Interviewer: The target is the DprA winged helix domain-containing protein from Breoghania sp. L-A4.

Target sequence: MRPRILTDQRAPRRALERNATSVLAGLADLYAAHPGGITAAVLIAAHGLHLRSASIVLIELVVSRQVAFHATPQGYVTAVWPLDALPPMGADERTLLRLVATEVRAGPVSIDRLATVSAVSRSVTAVLASRLAVKGVLSLVETRSGRTVQITERYRDAR

Starting minibinder: DEIQIILKAIGGFMELFGLDEEEFFSENVSSSNDKDIVKRMIDFFEKQLEKAIKNGDSEDDIDAYEYFIEVLKDALKEVEEEEQ

Here is the predicted structure of the unmutated complex.
Amino acid sequence: MRPRILTDQRAPRRALERNATSVLAGLADLYAAHPGGITAAVLIAAHGLHLRSASIVLIELVVSRQVAFHATPQGYVTAVWPLDALPPMGADERTLLRLVATEVRAGPVSIDRLATVSAVSRSVTAVLASRLAVKGVLSLVETRSGRTVQITERYRDAR
Amino acid sequence: DEIQIILKAIGGFMELFGLDEEEFFSENVSSSNDKDIVKRMIDFFEKQLEKAIKNGDSEDDIDAYEYFIEVLKDALKEVEEEEQ
Repeated sequence: MRPRILTDQRAPRRALERNATSVLAGLADLYAAHPGGITAAVLIAAHGLHLRSASIVLIELVVSRQVAFHATPQGYVTAVWPLDALPPMGADERTLLRLVATEVRAGPVSIDRLATVSAVSRSVTAVLASRLAVKGVLSLVETRSGRTVQITERYRDAR
Repeated sequence: DEIQIILKAIGGFMELFGLDEEEFFSENVSSSNDKDIVKRMIDFFEKQLEKAIKNGDSEDDIDAYEYFIEVLKDALKEVEEEEQ
């Protein structure tokens, strides 16, 4: 399914569409500066938008399928980031992901090994791995000898 | 699916900014398919646009309503083309 292209075939007619095009053009730089994701507050600060306008810009980016996003259960879009980038994650999750990337070169790696190598408790390691699995970054496989992890196909090369 | 993403995102905006979402949901109490919901949402925003123009509301409000109507009409057109 192909994303809707905001301005490829025609000029945007409204300020909100021009703003969305401008935000999309700089999205990677914004995300590097705001690793929690691009919120309405980020757009207000970076593009001089009012809250309402920033909220509509986020909607346009999501509707045009140009971004990954988080929304509340009510549907309000809270944050966006580039489709091909890793999702927002905490420093401890990033540390675990880097370790997994190093360790899985020869195949899936156990939670026990990750805990040992990182000197982090088995339970904390399992929680972090589960959070990354919920985000679609890791896959978890239960085996008789324990839980193993691997980086998902989508993010195998994104590191 | 695309229609559900559109409906949820616009619905979230309606709730966040206090648009008359209760009036919209009251009109949609019966179970409806996505096409019917899109048509009802178009009608809702066309009414909001008419009120905004009559009341002299800001250009930003008018632009937002026109934008939502356009997005919803484009979505409806794609659903109708898929039915052929």

All structures and binding effects here are computed estimates that await experimental confirmation. Does p.Ile6Phe make the binder stick better?

Designer: No, predicted binding is far worse. Ile6, in the binder's first helix, rests against target Val63, and with phenylalanine no reliable complex emerges. The rigid ring may be too bulky there. The starting design remains the incumbent.

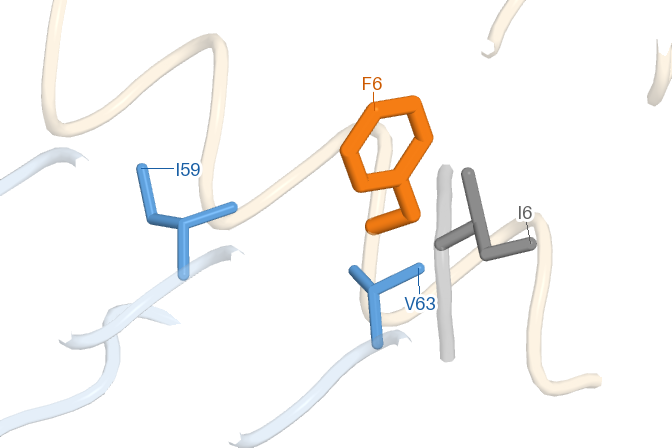
Binder p.Ile6Phe near target Ile59 and Val63, with the old side chain gray, the new one orange and target residues blue. Only one of the repeated predictions is pictured each time, with dashes for its possible hydrogen bonds; the text goes by what most predictions agree on, which may be fewer bonds.

Interviewer: Is p.Leu16Val affinity-enhancing, affinity-reducing or neutral?

Designer: Affinity-enhancing, in the prediction. Both side chains touch target Tyr76. Elsewhere, binder Asp63 gains contact with target Pro12, while salt bridges from binder Glu70 to target Arg14 and binder Asp74 to target Arg4 disappear. The shorter side chain may let the helices settle differently, though these contacts don't clearly explain the gain. This becomes the incumbent.

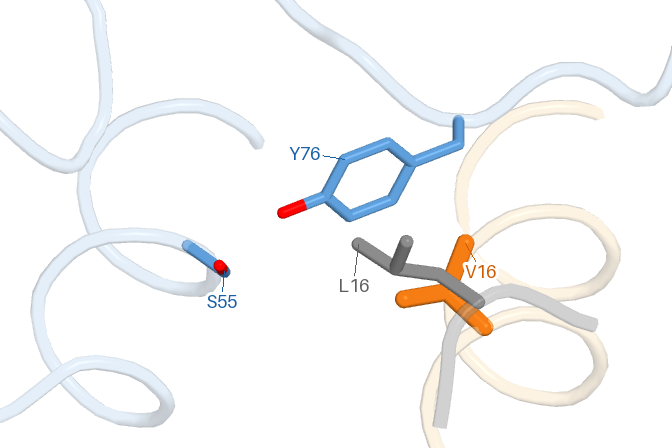
Binder p.Leu16Val beside target Ser55 and Tyr76.

Interviewer: Where does p.Gly12Asp/p.Glu15Tyr rank against it?

Designer: Far below in predicted binding, so it is dropped. Binder Gly12 grazes the target loop of Gln74, Gly75 and Tyr76, and binder Glu15 lies against that Gln74. The variant has no dependable placement. Aspartate may crowd a close approach that glycine allows, but the tyrosine could also be responsible.

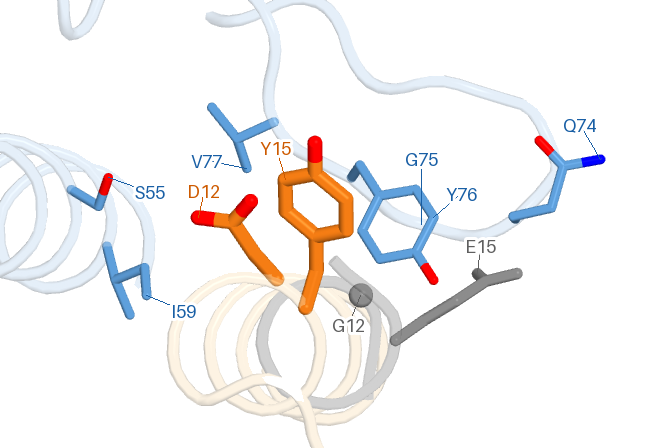
Binder p.Gly12Asp/p.Glu15Tyr near target Gln74, Gly75 and Tyr76.

Interviewer: Does p.Ala9Ile/p.Glu15Tyr/p.Val71Ala hurt binding?

Designer: Yes, modelled binding suffers badly, and the incumbent stays. Binder Ala9 sits against target Ile59, and binder Val71, in the fourth helix, brushes target Val63. Isoleucine could overfill the first spot while alanine withdraws from the second, but no trustworthy arrangement is available to inspect. Binder Tyr15 recurs too, again without being isolated.

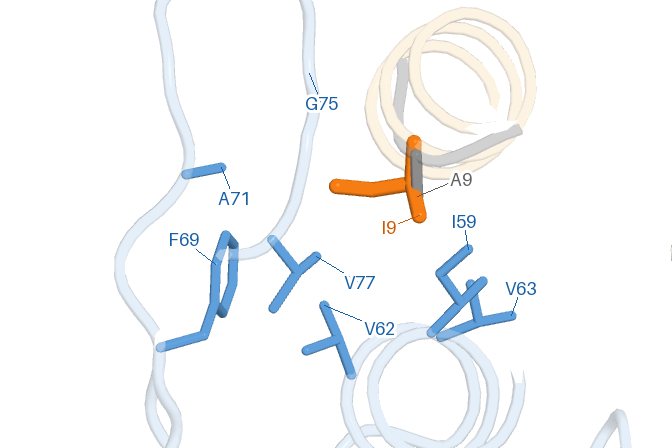
Binder p.Ala9Ile near target Ile59, Val62 and Val63.

Interviewer: Which binds more strongly, the incumbent or p.Ile6Phe made on that background?

Designer: The incumbent, by a wide predicted margin, so it stays. Binder Ile6 still meets target Val63, and phenylalanine again leaves the docking uncertain. Seeing this on both backgrounds suggests that the spot suits a branched aliphatic side chain better than a ring.

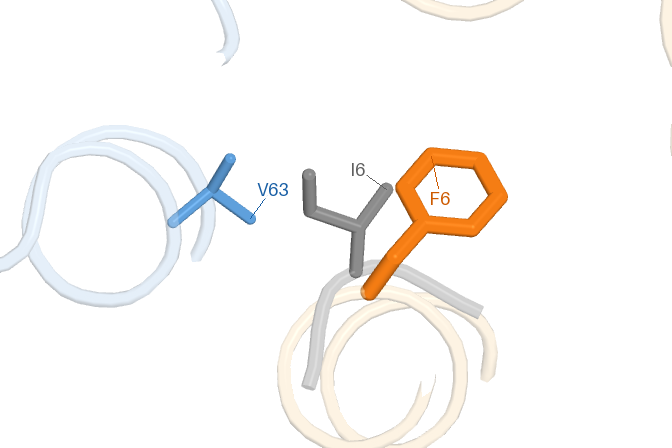
Binder p.Ile6Phe beside target Val63.

Interviewer: What does p.Lys8Gln/p.Glu15His/p.Phe17His do to affinity?

Designer: It lowers predicted affinity sharply and is discarded. In the incumbent, binder Lys8 and Glu15 lean on the target's Gln74 loop, while binder Phe17 covers target Leu51, Arg52 and Ser55. The variant finds no convincing position. Histidine is smaller and more polar than phenylalanine and may cover that patch poorly, although any of these substitutions could contribute.

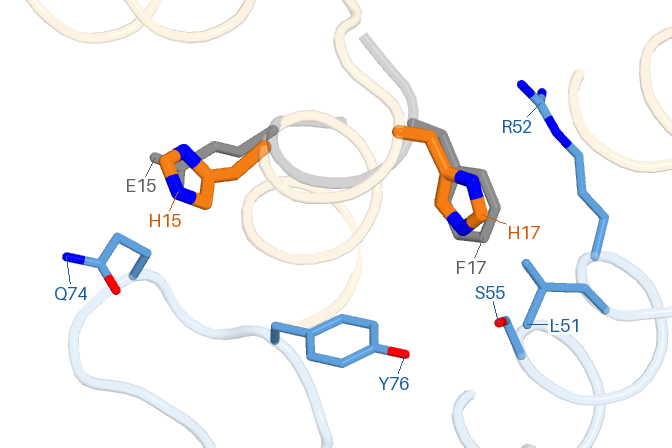
Binder p.Glu15His and p.Phe17His near target Leu51, Arg52, Ser55 and Gln74.

Interviewer: Does p.Phe68Tyr improve the binder's hold?

Designer: No, the predicted hold is much weaker, and we keep phenylalanine. Binder Phe68, in the fourth helix, presses on target Ile59. Adding just a hydroxyl leaves no credible complex, perhaps because that group lacks room or a hydrogen-bond partner in these greasy surroundings.

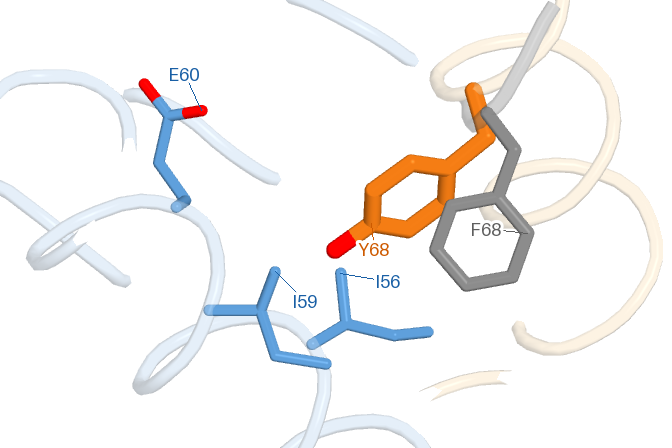
Binder p.Phe68Tyr near target Ile56, Ile59 and Glu60.

Interviewer: How would you classify p.Ala9Gly/p.Glu66Leu/p.Tyr67His?

Designer: As strongly affinity-reducing in the model, with no reliable docking, so it is set aside. Binder Tyr67 lies across target Leu16, Ile56 and Glu60 and hydrogen-bonds to that glutamate; histidine may lack the reach. Glycine removes the methyl with which binder Ala9 meets target Ile59 and may loosen the helix. Binder Glu66 has no lasting target contact here. The blame cannot be divided.

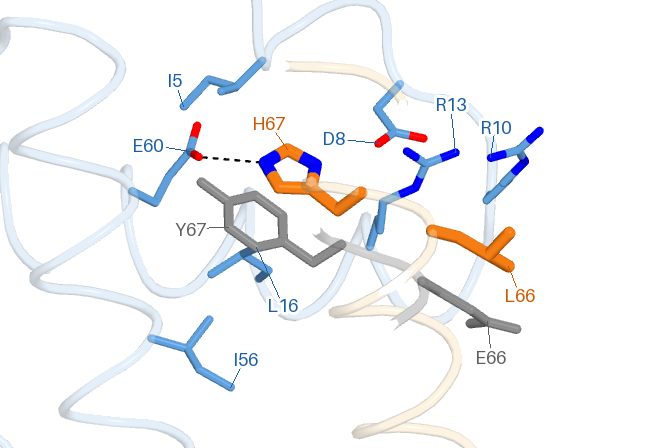
Binder p.Glu66Leu and p.Tyr67His near target Arg10, Arg13, Leu16, Ile56 and Glu60.

Interviewer: How should p.Asp60Glu/p.Ala64Ile be ranked?

Designer: Above the incumbent in predicted binding, and both substitutions carry forward. Binder Ala64 only grazes target Ile56, whereas isoleucine nestles against it, and binder Phe68 now reaches it too. Binder residue 60 stays in light contact with target Arg52, trading target His50 for Pro12 and Ser53. Fuller hydrophobic packing is a plausible cause, though neither substitution appears alone.

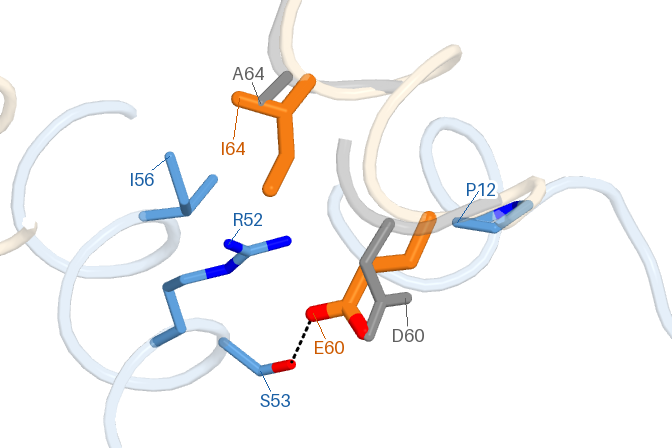
Binder p.Asp60Glu/p.Ala64Ile near target Pro12, Arg52, Ser53 and Ile56, with the old binder laid onto the new pose.

Interviewer: Would p.Glu2Asn/p.Gly11Ile/p.Val16Lys damage binding?

Designer: No, it is predicted to help, and becomes the incumbent. Binder Asn2 still touches target Arg65 but gives up glutamate's salt bridge. Binder Ile11 skims target Gln74 as glycine did, and binder Lys16 keeps the contact with target Tyr76.

The gains lie elsewhere: binder Gly12 forms a backbone-to-backbone hydrogen bond with target Gln74, binder Ala9 firms up against target Ile59, and binder Glu60 settles against target Arg52. Replacing a glycine might steady the first helix, but the credit belongs to the whole set.

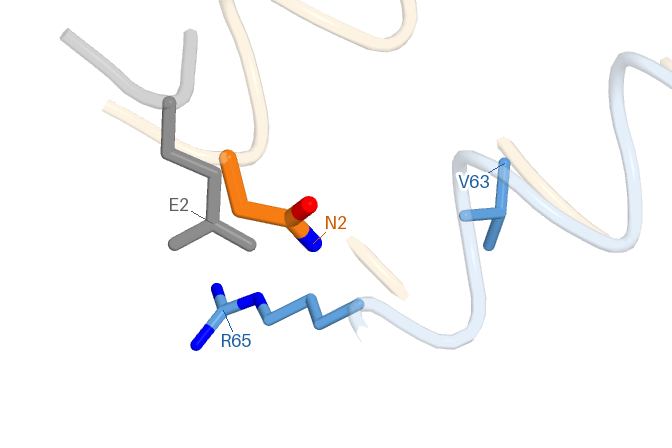
Binder p.Glu2Asn near target Val63 and Arg65.

Interviewer: Which is stronger, p.Asp61Arg or the incumbent?

Designer: Neither; they look equivalent in the prediction, so aspartate stays. Its salt bridge to target Arg52 gives way to neighbouring positive charges. Binder Glu60 also loses its bridge to that arginine, and binder Lys8 loses its contacts with target Pro73 and Gly75. The contacts don't explain why this costs so little. Possibly water screens these charges.

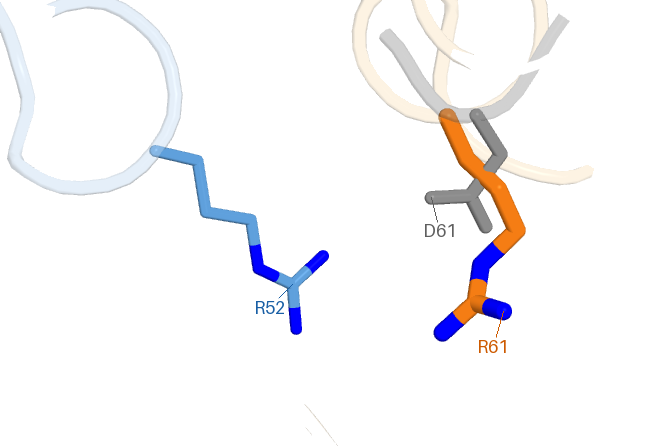
Binder p.Asp61Arg beside target Arg52.

Interviewer: What is the effect of p.Glu59His/p.Glu70Val on affinity?

Designer: Computed affinity is about unchanged, and the incumbent stands. Binder residue 59 has no persistent target contact in either form. Binder Glu70 forms a salt bridge with target Arg13, which valine merely brushes. That bridge seems dispensable, as exposed ion pairs often are.

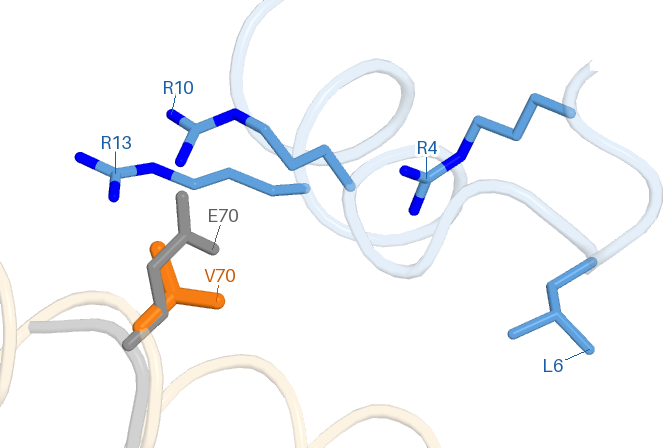
Binder p.Glu70Val near target Arg4, Arg10 and Arg13.

Interviewer: Does p.Glu15Asp/p.Glu59His give tighter binding?

Designer: No, predicted binding stays roughly where it was, and neither is kept. Binder Asp15 preserves both the negative charge and the contact with target Gln74, so the shorter acid apparently suffices. Binder His59 again makes no steady contact, and binder Glu60's lost packing against target Arg52 has little evident cost.

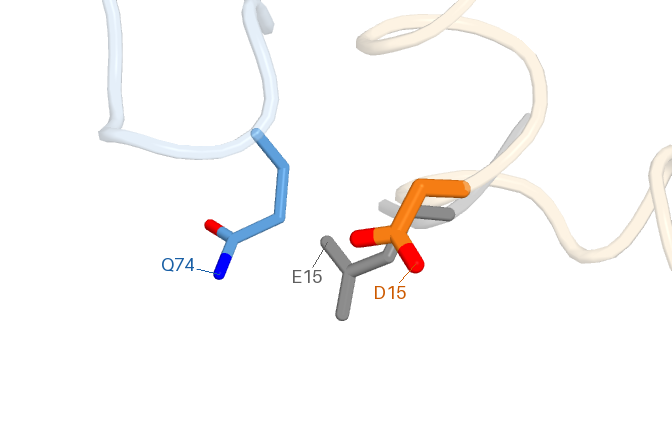
Binder p.Glu15Asp beside target Gln74.

Interviewer: Which class does p.Ile11Leu/p.Phe17Tyr fall into?

Designer: Neutral, by prediction, so the incumbent holds. Binder Leu11 skims target Gln74 just as isoleucine does. Binder Tyr17 retains the ring's contacts with target Leu51, Arg52 and Ser55, adds target Tyr76, and hydrogen-bonds to both Ser55 and Tyr76. This hydroxyl finds partners, unlike what I suspect at binder position 68, but its bonds may only repay the cost of shedding water.

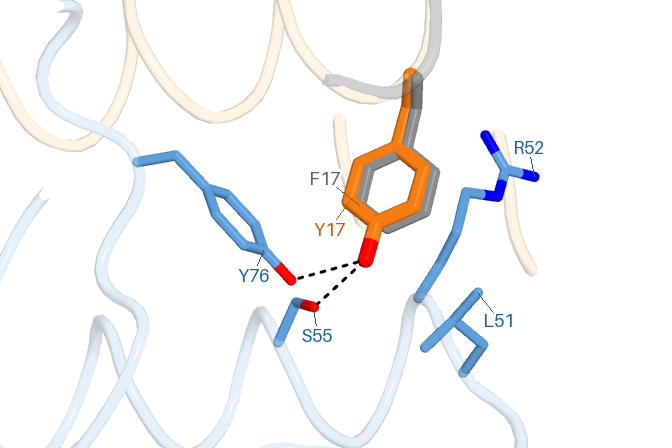
Binder p.Phe17Tyr near target Leu51, Arg52, Ser55 and Tyr76.

Interviewer: Where would you place p.Ile6Arg/p.Phe13Ser/p.Lys16His?

Designer: Far below the incumbent, with no believable complex predicted, so it is dropped. Binder Phe13 spans target Ser55, Ile56 and Ile59, and serine would probably leave a hollow. Arginine brings a charge to where binder Ile6 meets target Val63, and histidine replaces the binder lysine lying against target Tyr76. Lost hydrophobic packing is a likely cause, but the individual effects are unresolved.

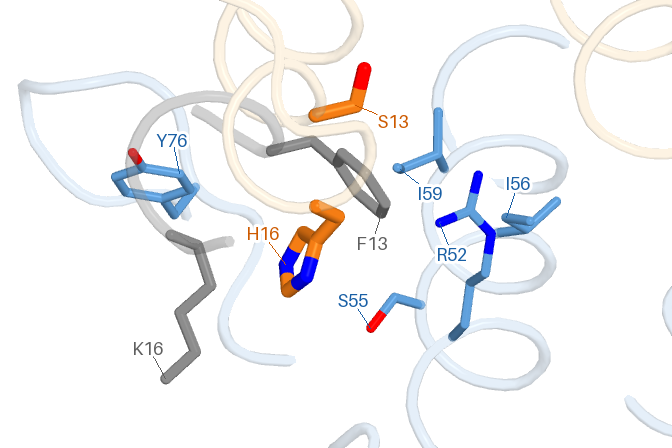
Binder p.Phe13Ser and p.Lys16His near target Ser55, Ile56, Ile59 and Tyr76.

Interviewer: Does binding suffer with p.Glu59Tyr/p.Glu66Arg/p.Glu70Gln?

Designer: No, it is essentially neutral in the model, and the incumbent remains. Binder Glu66 and Glu70 pair with target Arg10 and Arg13, respectively. Their replacements lose those salt bridges, with Arg66 just grazing target Gln9 and Gln70 grazing target Arg13. Binder Tyr59 makes no lasting contact. Again, these charge pairs appear to contribute little.

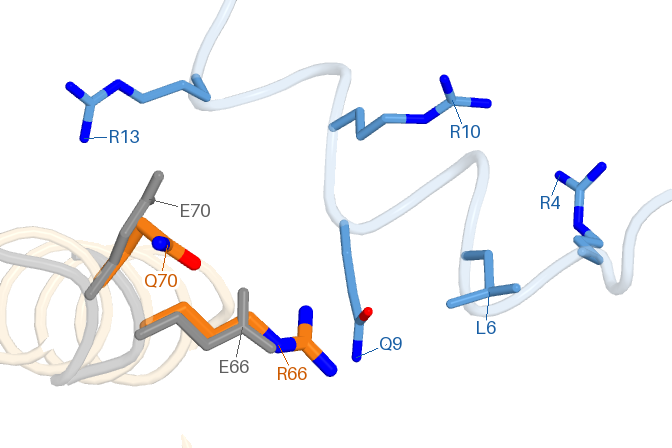
Binder p.Glu66Arg and p.Glu70Gln near target Gln9, Arg10 and Arg13.

Interviewer: Which design is best overall?

Designer: The one carrying p.Glu2Asn/p.Gly11Ile/p.Leu16Lys/p.Asp60Glu/p.Ala64Ile relative to the start. It is predicted to bind far better than the starting design, with a confidently modelled interface.

Its sequence is: DNIQIILKAIIGFMEKFGLDEEEFFSENVSSSNDKDIVKRMIDFFEKQLEKAIKNGDSEEDIDIYEYFIEVLKDALKEVEEEEQ

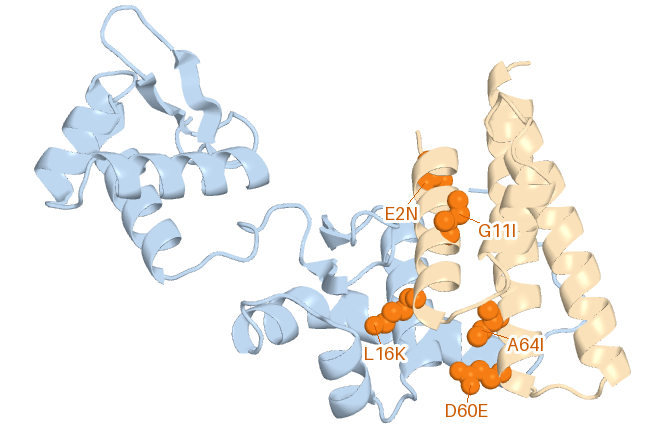
The final complex, with the target pale blue, the binder pale orange and side chains differing from the start as orange spheres.

Interviewer: What does this target want from a binder?

Designer: The predictions favor closely fitted hydrophobic side chains along the target helix bearing Ile56, Ile59 and Val63. On the binder, that means branched aliphatics at 6, 64 and 71, a small alanine at 9, phenylalanines at 13 and 68, and Tyr67 reaching target Glu60. Binder position 17 accepts phenylalanine or tyrosine, and Gly12 lies close enough to bond with the backbone of target Gln74. Against target Tyr76, valine outranks leucine at binder position 16, and lysine features in the best set.

The salt bridges to target Arg10, Arg13 and Arg52 look negotiable, as does binder position 59. The clearest things to avoid are phenylalanine at binder position 6 and tyrosine at 68. The predictions also discourage changing the size of binder residues 9 and 12, putting rings at 15, or replacing the aromatics at 13, 17 and 67 with smaller polar residues, though that evidence comes only from combined substitutions.